The target is a non-canonical purine NTP pyrophosphatase of the RdgB/HAM1 family, from Candidatus Nomurabacteria.

Target sequence: MKPKLFIVTGADFKFKDLSYKLSEFFNCERKNWDEPEIQGSPEEIIKHKLKSAYDKFKYPVLVDDVSVSFEALNGFPGPYMKDFFNVMTPYEMGNKFAGSRISATCRLGLCHGEGDITLAEGTYYGNIFAPKDNKHKGRWFELFVELDGTNKPMLELSDEERNKFSHRGKAIRNLLEILKKESK

Starting minibinder: MEDEEVAEIKRAMRRLFEERGLYVELIAPRLRVDGSSYRVAVLARDRRTGEYRFQKFTVPRRRR

A model of the two together, with the target as the first chain:
Amino acid sequence: MKPKLFIVTGADFKFKDLSYKLSEFFNCERKNWDEPEIQGSPEEIIKHKLKSAYDKFKYPVLVDDVSVSFEALNGFPGPYMKDFFNVMTPYEMGNKFAGSRISATCRLGLCHGEGDITLAEGTYYGNIFAPKDNKHKGRWFELFVELDGTNKPMLELSDEERNKFSHRGKAIRNLLEILKKESK
Amino acid sequence: MEDEEVAEIKRAMRRLFEERGLYVELIAPRLRVDGSSYRVAVLARDRRTGEYRFQKFTVPRRRR
């Protein structure tokens, strides 16, 4: 009896992370659809992505947008993390930037119907370390990040630990808190 | 599929940085939400020191 929700992402690992807690409240279905990246304020980007997805599917949708900041690069890549991986592997990034700080923000947009949107976000902070190899298992920067509060590589986190400490997990928990308040 | 205007922006930015002794690692032009300009992110490396530089530019879109 749970309502269906389309999670619009081109990445299977994002779907798994996003649906981990959401599946307690929704029947989550992945929609593999990408659109060209645009630039604007973080709110403009997530709202544009959400509107495009809702217009495409005409059904309740969730979208996400992730921005990553390397202290050693004065906030680069920001929204360009995918482009950054095209020119440098996670192994190379971890080795080049070991010992410096990193943060990432996941922004979520949920649309229930035309004009009925909810936005939420979550941020992690962490340290970059030099990984032993490039076995990132499709989780990319998790190869070289140690999240504050965990004392172990992000790649080694359980699903429950990811939900508690990661940018995506924090964003989902914040979204759920907003939705609970709106339903009362 | 790279659009001709985006390709021109990339060539111009690469030339600008290389004339200053910077090796261009990445150029990422993206259309802004309002459709009037591109935001162009450039990651470059100083050829002498190896230091990374990250710069962003706004380039007006030609009218269509």

All structures and binding outcomes here are computational estimates, and none has been measured.

In trial 1, E18R+V33A+R39E likely makes the binder neither tighter nor looser than the starting design, which remains the current lead. Loop residue A33 loses valine's contact with target I38 but keeps the backbone hydrogen bond to target Q39. On strand 2, binder E39 gains hydrogen bonds to target Q39 and Y80, so gain and loss may cancel. Helix position 18 makes no lasting contact either way.

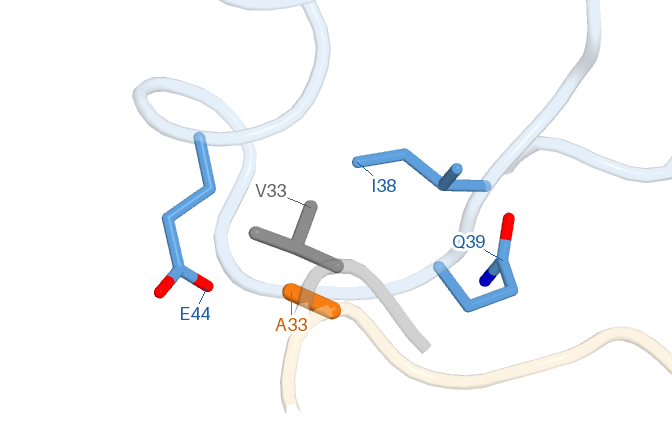
V33A beside target I38, Q39 and E44, with the old side chain gray, the new one orange and target residues blue. Only one of the repeated predictions is pictured each time, with dashes for its possible hydrogen bonds; the text follows the consensus of the predictions, so the two can differ.

Think of trial 2, R32M+A41V+F54W, as a large upgrade to predicted binding. On strand 3, binder W54 still rests against target F76, and its indole NH, which phenylalanine lacks, can supply the new hydrogen bond to the backbone of target L73. On strand 2, V41 reaches target F76 as well as Y80, while loop residue M32 settles against target Q39, which arginine only grazed. Better coverage of the target's aromatic rings plausibly helps, though no mutation is isolated. All three carry forward.

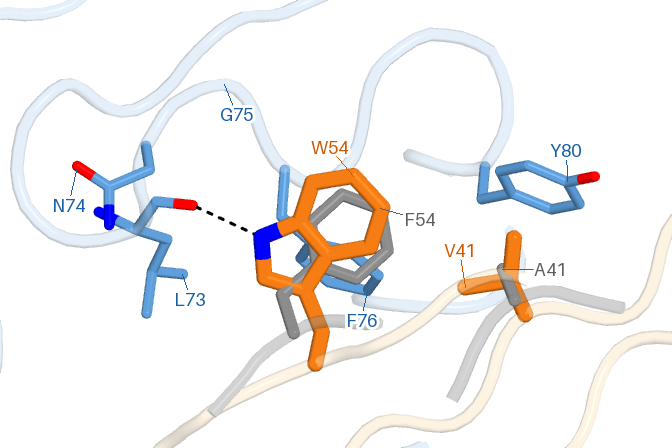
F54W+A41V with target L73, F76 and Y80.

In trial 3, E25I+R30K weakens predicted binding. On strand 1, binder K30 keeps the salt bridges to target E37 and D83, but loses arginine's packing against E37 and its hydrogen bond to the target P79 backbone. Charge alone seems a poor substitute for the broad guanidinium group, which can serve several acceptors at once. Binder I25 touches target V87, as glutamate did.

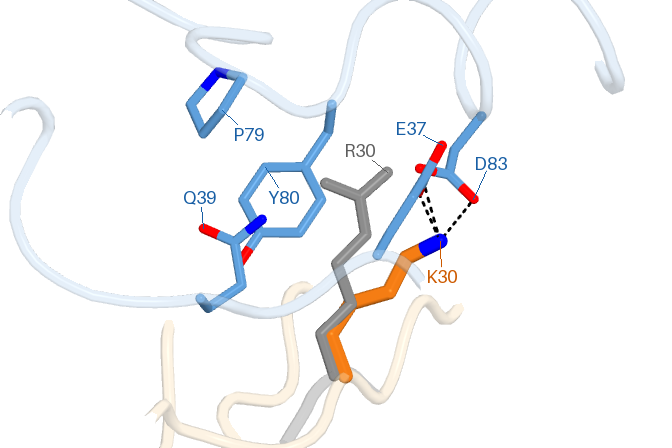
R30K with target E37, P79 and D83.

Trial 4, R30K+Y52M, likely gives a looser binder than the current lead. Binder K30 again loses the bond to target P79, while M52 on strand 3 retains tyrosine's contacts with target M88 and K96. The repeated loss casts suspicion on lysine without clearing methionine.

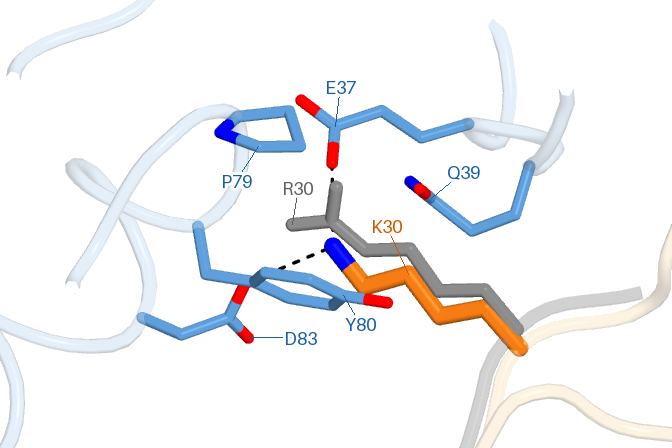
R30K among target E37, Q39, P79, Y80 and D83.

Think of trial 5, V33A+W54F, as a large downgrade to modelled binding. The variant cannot be placed reliably on the target, so its contacts are unknown. The mutations remove the valine that meets target I38 and the indole that bonds to target L73, perhaps loosening two anchors together.

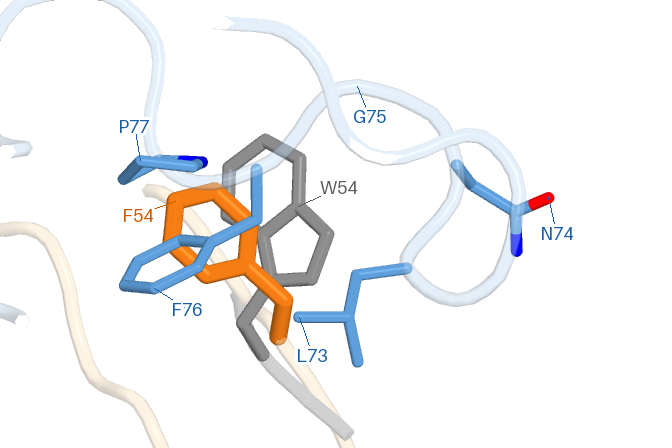
W54F laid onto the earlier design's pose, near target L73, N74 and F76.

In trial 6, E25I+A28V+W54V is predicted to weaken binding. Binder V54 still touches target F76 but cannot make the side-chain hydrogen bond to L73, and binder Y52 trades target M88 and K96 for L73. On strand 1, I25 stays against target V87 and V28 adds a contact with target D83, apparently too little to compensate.

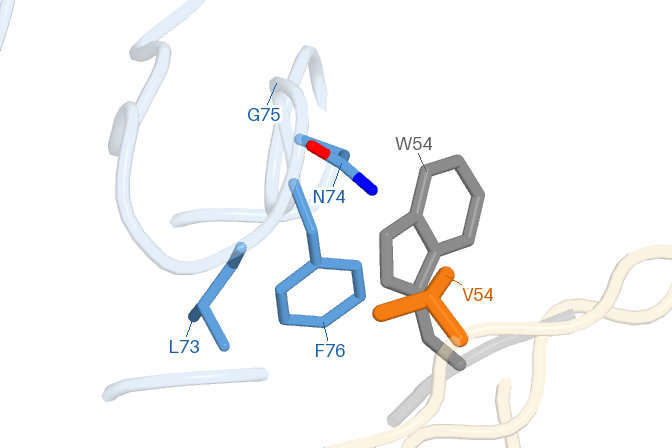
W54V with target L73, G75 and F76.

Trial 7, A12I+W54F, likely makes the binder much looser, and no dependable model of the complex emerges. Binder A12 sits in the helix without a lasting target contact, making the lost tryptophan the more obvious suspect, although isoleucine could also disturb the fold.

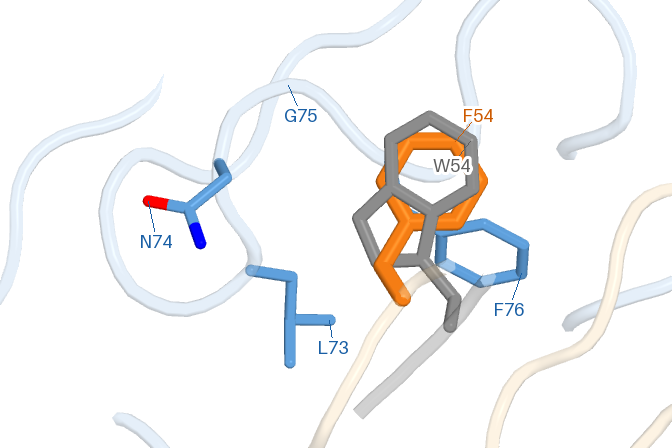
W54F with target L73, N74 and F76.

Think of trial 8, A28V+L43F, as an upgrade to predicted binding. On strand 2, binder F43 keeps target F76 and F84 and exchanges V87 for L73, placing an aromatic ring in a hydrophobic cluster. Binder V28 touches target D83 in addition to Y80, and binder Y52 gains target F97. The larger side chains probably fill the interface more completely. Both join the current lead.

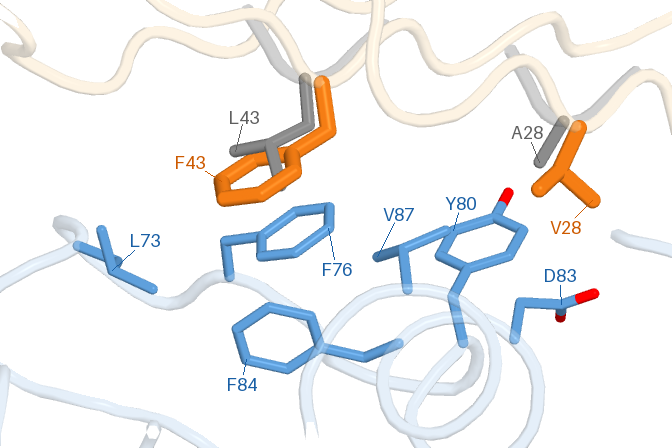
A28V+L43F with target L73, F76, Y80, D83 and F84.

In trial 9, R30K+M32I weakens computed binding. Binder K30 retains the salt bridges but gives up target I38, Y80 and the P79 hydrogen bond. Binder I32, shorter than methionine and branched near the backbone, only brushes target Q39. Either loss could contribute.

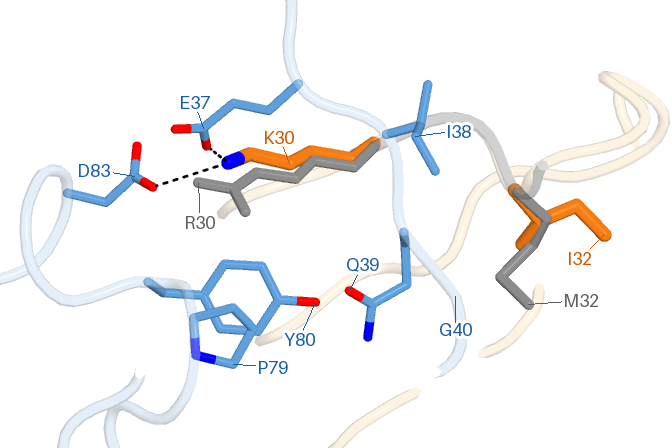
R30K+M32I with target E37, I38, Q39, P79 and Y80.

Trial 10, R39D+K56T, likely makes the binder tighter. Where binder R39 merely lay against target Q39, aspartate also hydrogen bonds to Q39 and Y80, whose amide and hydroxyl are natural donors to a carboxylate. Glutamate bonded to the same partners in trial 1 without a net gain, but alongside different mutations. Position 56 on strand 3 has no persistent target contact, so any effect there is unexplained. Both mutations carry forward.

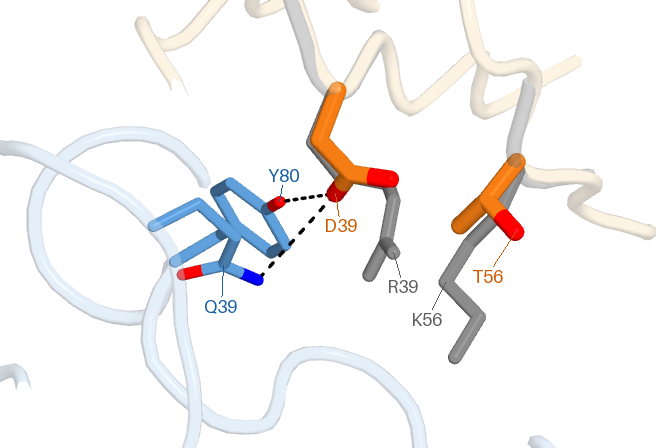
R39D+K56T with target Q39 and Y80.

Think of trial 11, M13Y+V41A, as a downgrade to expected binding. Binder A41 keeps target Y80 but no longer reaches F76, while helix position 13 makes no steady contact before or after. This suggests that valine's span between the two rings matters.

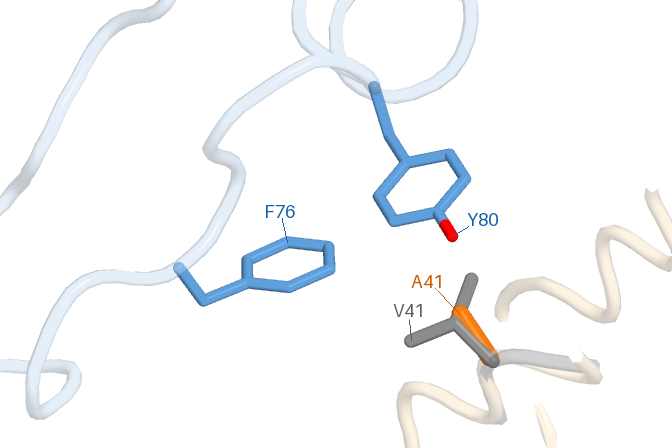
V41A with target F76 and Y80.

In trial 12, E25D+V33P+F43Y greatly weakens predicted binding, leaving no trustworthy arrangement to inspect. Proline at binder position 33 lacks a backbone NH and could disrupt pairing with target Q39, while Y43 would bring a hydroxyl among hydrophobic target L73, F76 and F84. Binder E25 hardly reached target V87, so shortening it seems less important.

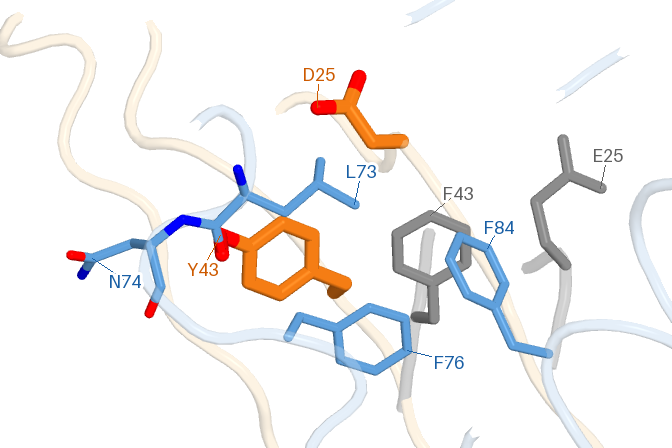
E25D+F43Y with target L73, F76 and F84.

Trial 13, R30K+V41M, likely yields a looser binder. Binder K30 forms a salt bridge with target E37 instead of D83, and loses I38 and the P79 bond. Binder M41 meets the same target rings as valine, so the contacts point mainly to lysine.

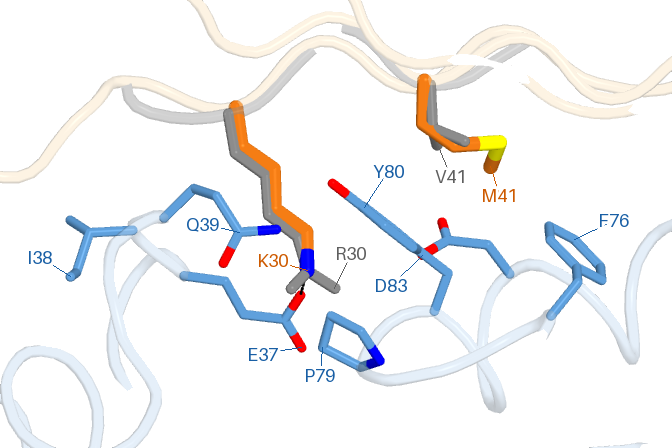
R30K+V41M with target E37, F76, P79, Y80 and D83.

Think of trial 14, V41A+F43L, as a large downgrade to predicted binding. These strand 2 neighbors revert to their starting residues, with A41 losing target F76 and L43 losing target L73. The drop exceeds that in trial 11, suggesting that binder F43 makes its own contribution.

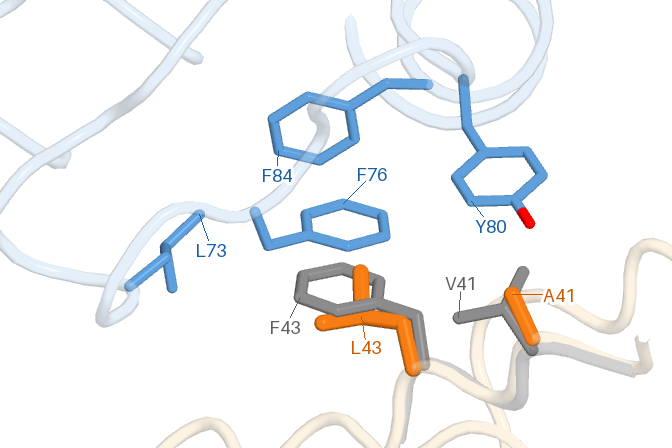
V41A+F43L with target L73, F76, Y80 and F84.

In trial 15, L31A+M32R+W54T sharply weakens modelled binding. Binder A31 preserves its backbone bond to target Q39, but R32 scarcely reaches that residue, and T54 keeps target F76 without bonding to L73. Binder D39, though unchanged, also loses its hydrogen bonds to target Q39 and Y80, so the damage appears to spread beyond the mutated sites.

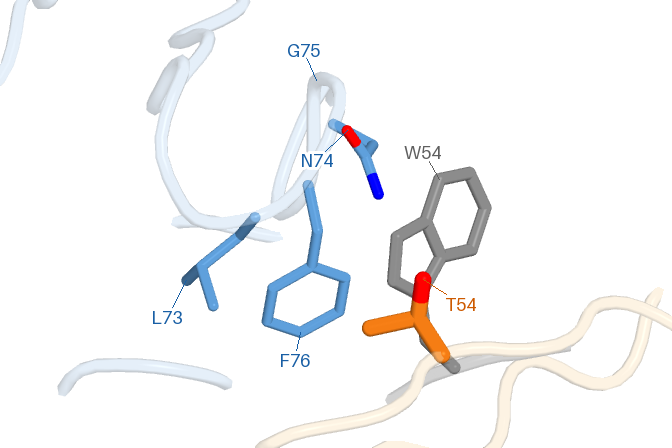
W54T with target L73, G75 and F76.

Trial 16, D39R+W54F, likely leaves the binder looser than the current lead. Binder R39 still touches target Q39, and F54 lies against target N74 and F76, but the hydrogen bonds from both positions disappear. Contact alone seems insufficient to replace them.

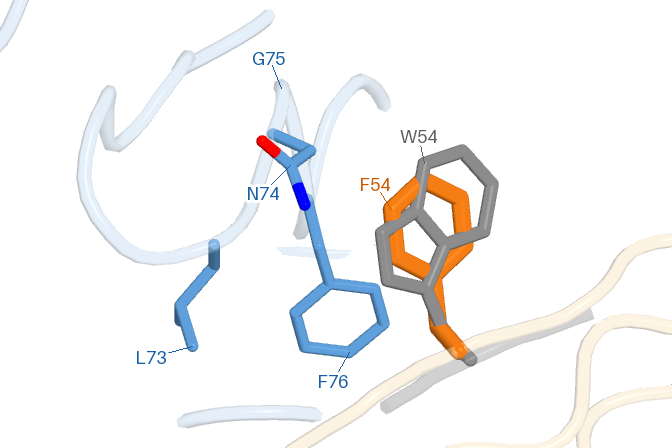
W54F beside target L73, N74, G75 and F76.

The best design overall comes from trial 10. It carries A28V+R32M+R39D+A41V+L43F+F54W+K56T, has a confidently modelled interface, and is predicted to bind far better than the start.

Final sequence: MEDEEVAEIKRAMRRLFEERGLYVELIVPRLMVDGSSYDVVVFARDRRTGEYRWQTFTVPRRRR

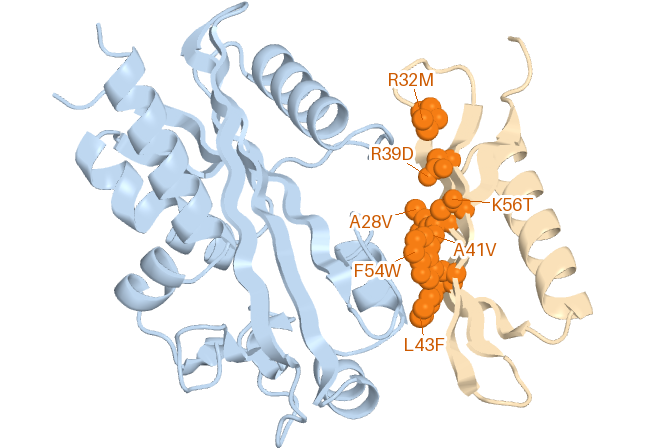
The whole final complex, with the target pale blue, the binder pale orange and side chains that differ from the start as orange spheres.

The predictions favor a binder sheet that covers the target's hydrophobic patch: V41 across target F76 and Y80, F43 among L73, F76 and F84, and W54 against F76 with a hydrogen bond to the L73 backbone. Binder V28 and Y52 extend this coverage toward target Y80 and F97, respectively. On the polar side, they favor arginine at binder position 30, linking target D83 and the P79 backbone, and aspartate at 39, accepting bonds from target Q39 and Y80. Binder M32 lies against target Q39, flanked by backbone hydrogen bonds from L31 and V33.

Because mutations come in groups, individual preferences remain inferences. Within that limit, the predictions argue against lysine at binder position 30, smaller side chains at 41 and 43, and phenylalanine, valine or threonine at 54. Thinner evidence counts against arginine at 32 or 39, isoleucine at 32, proline at 33 and tyrosine at 43.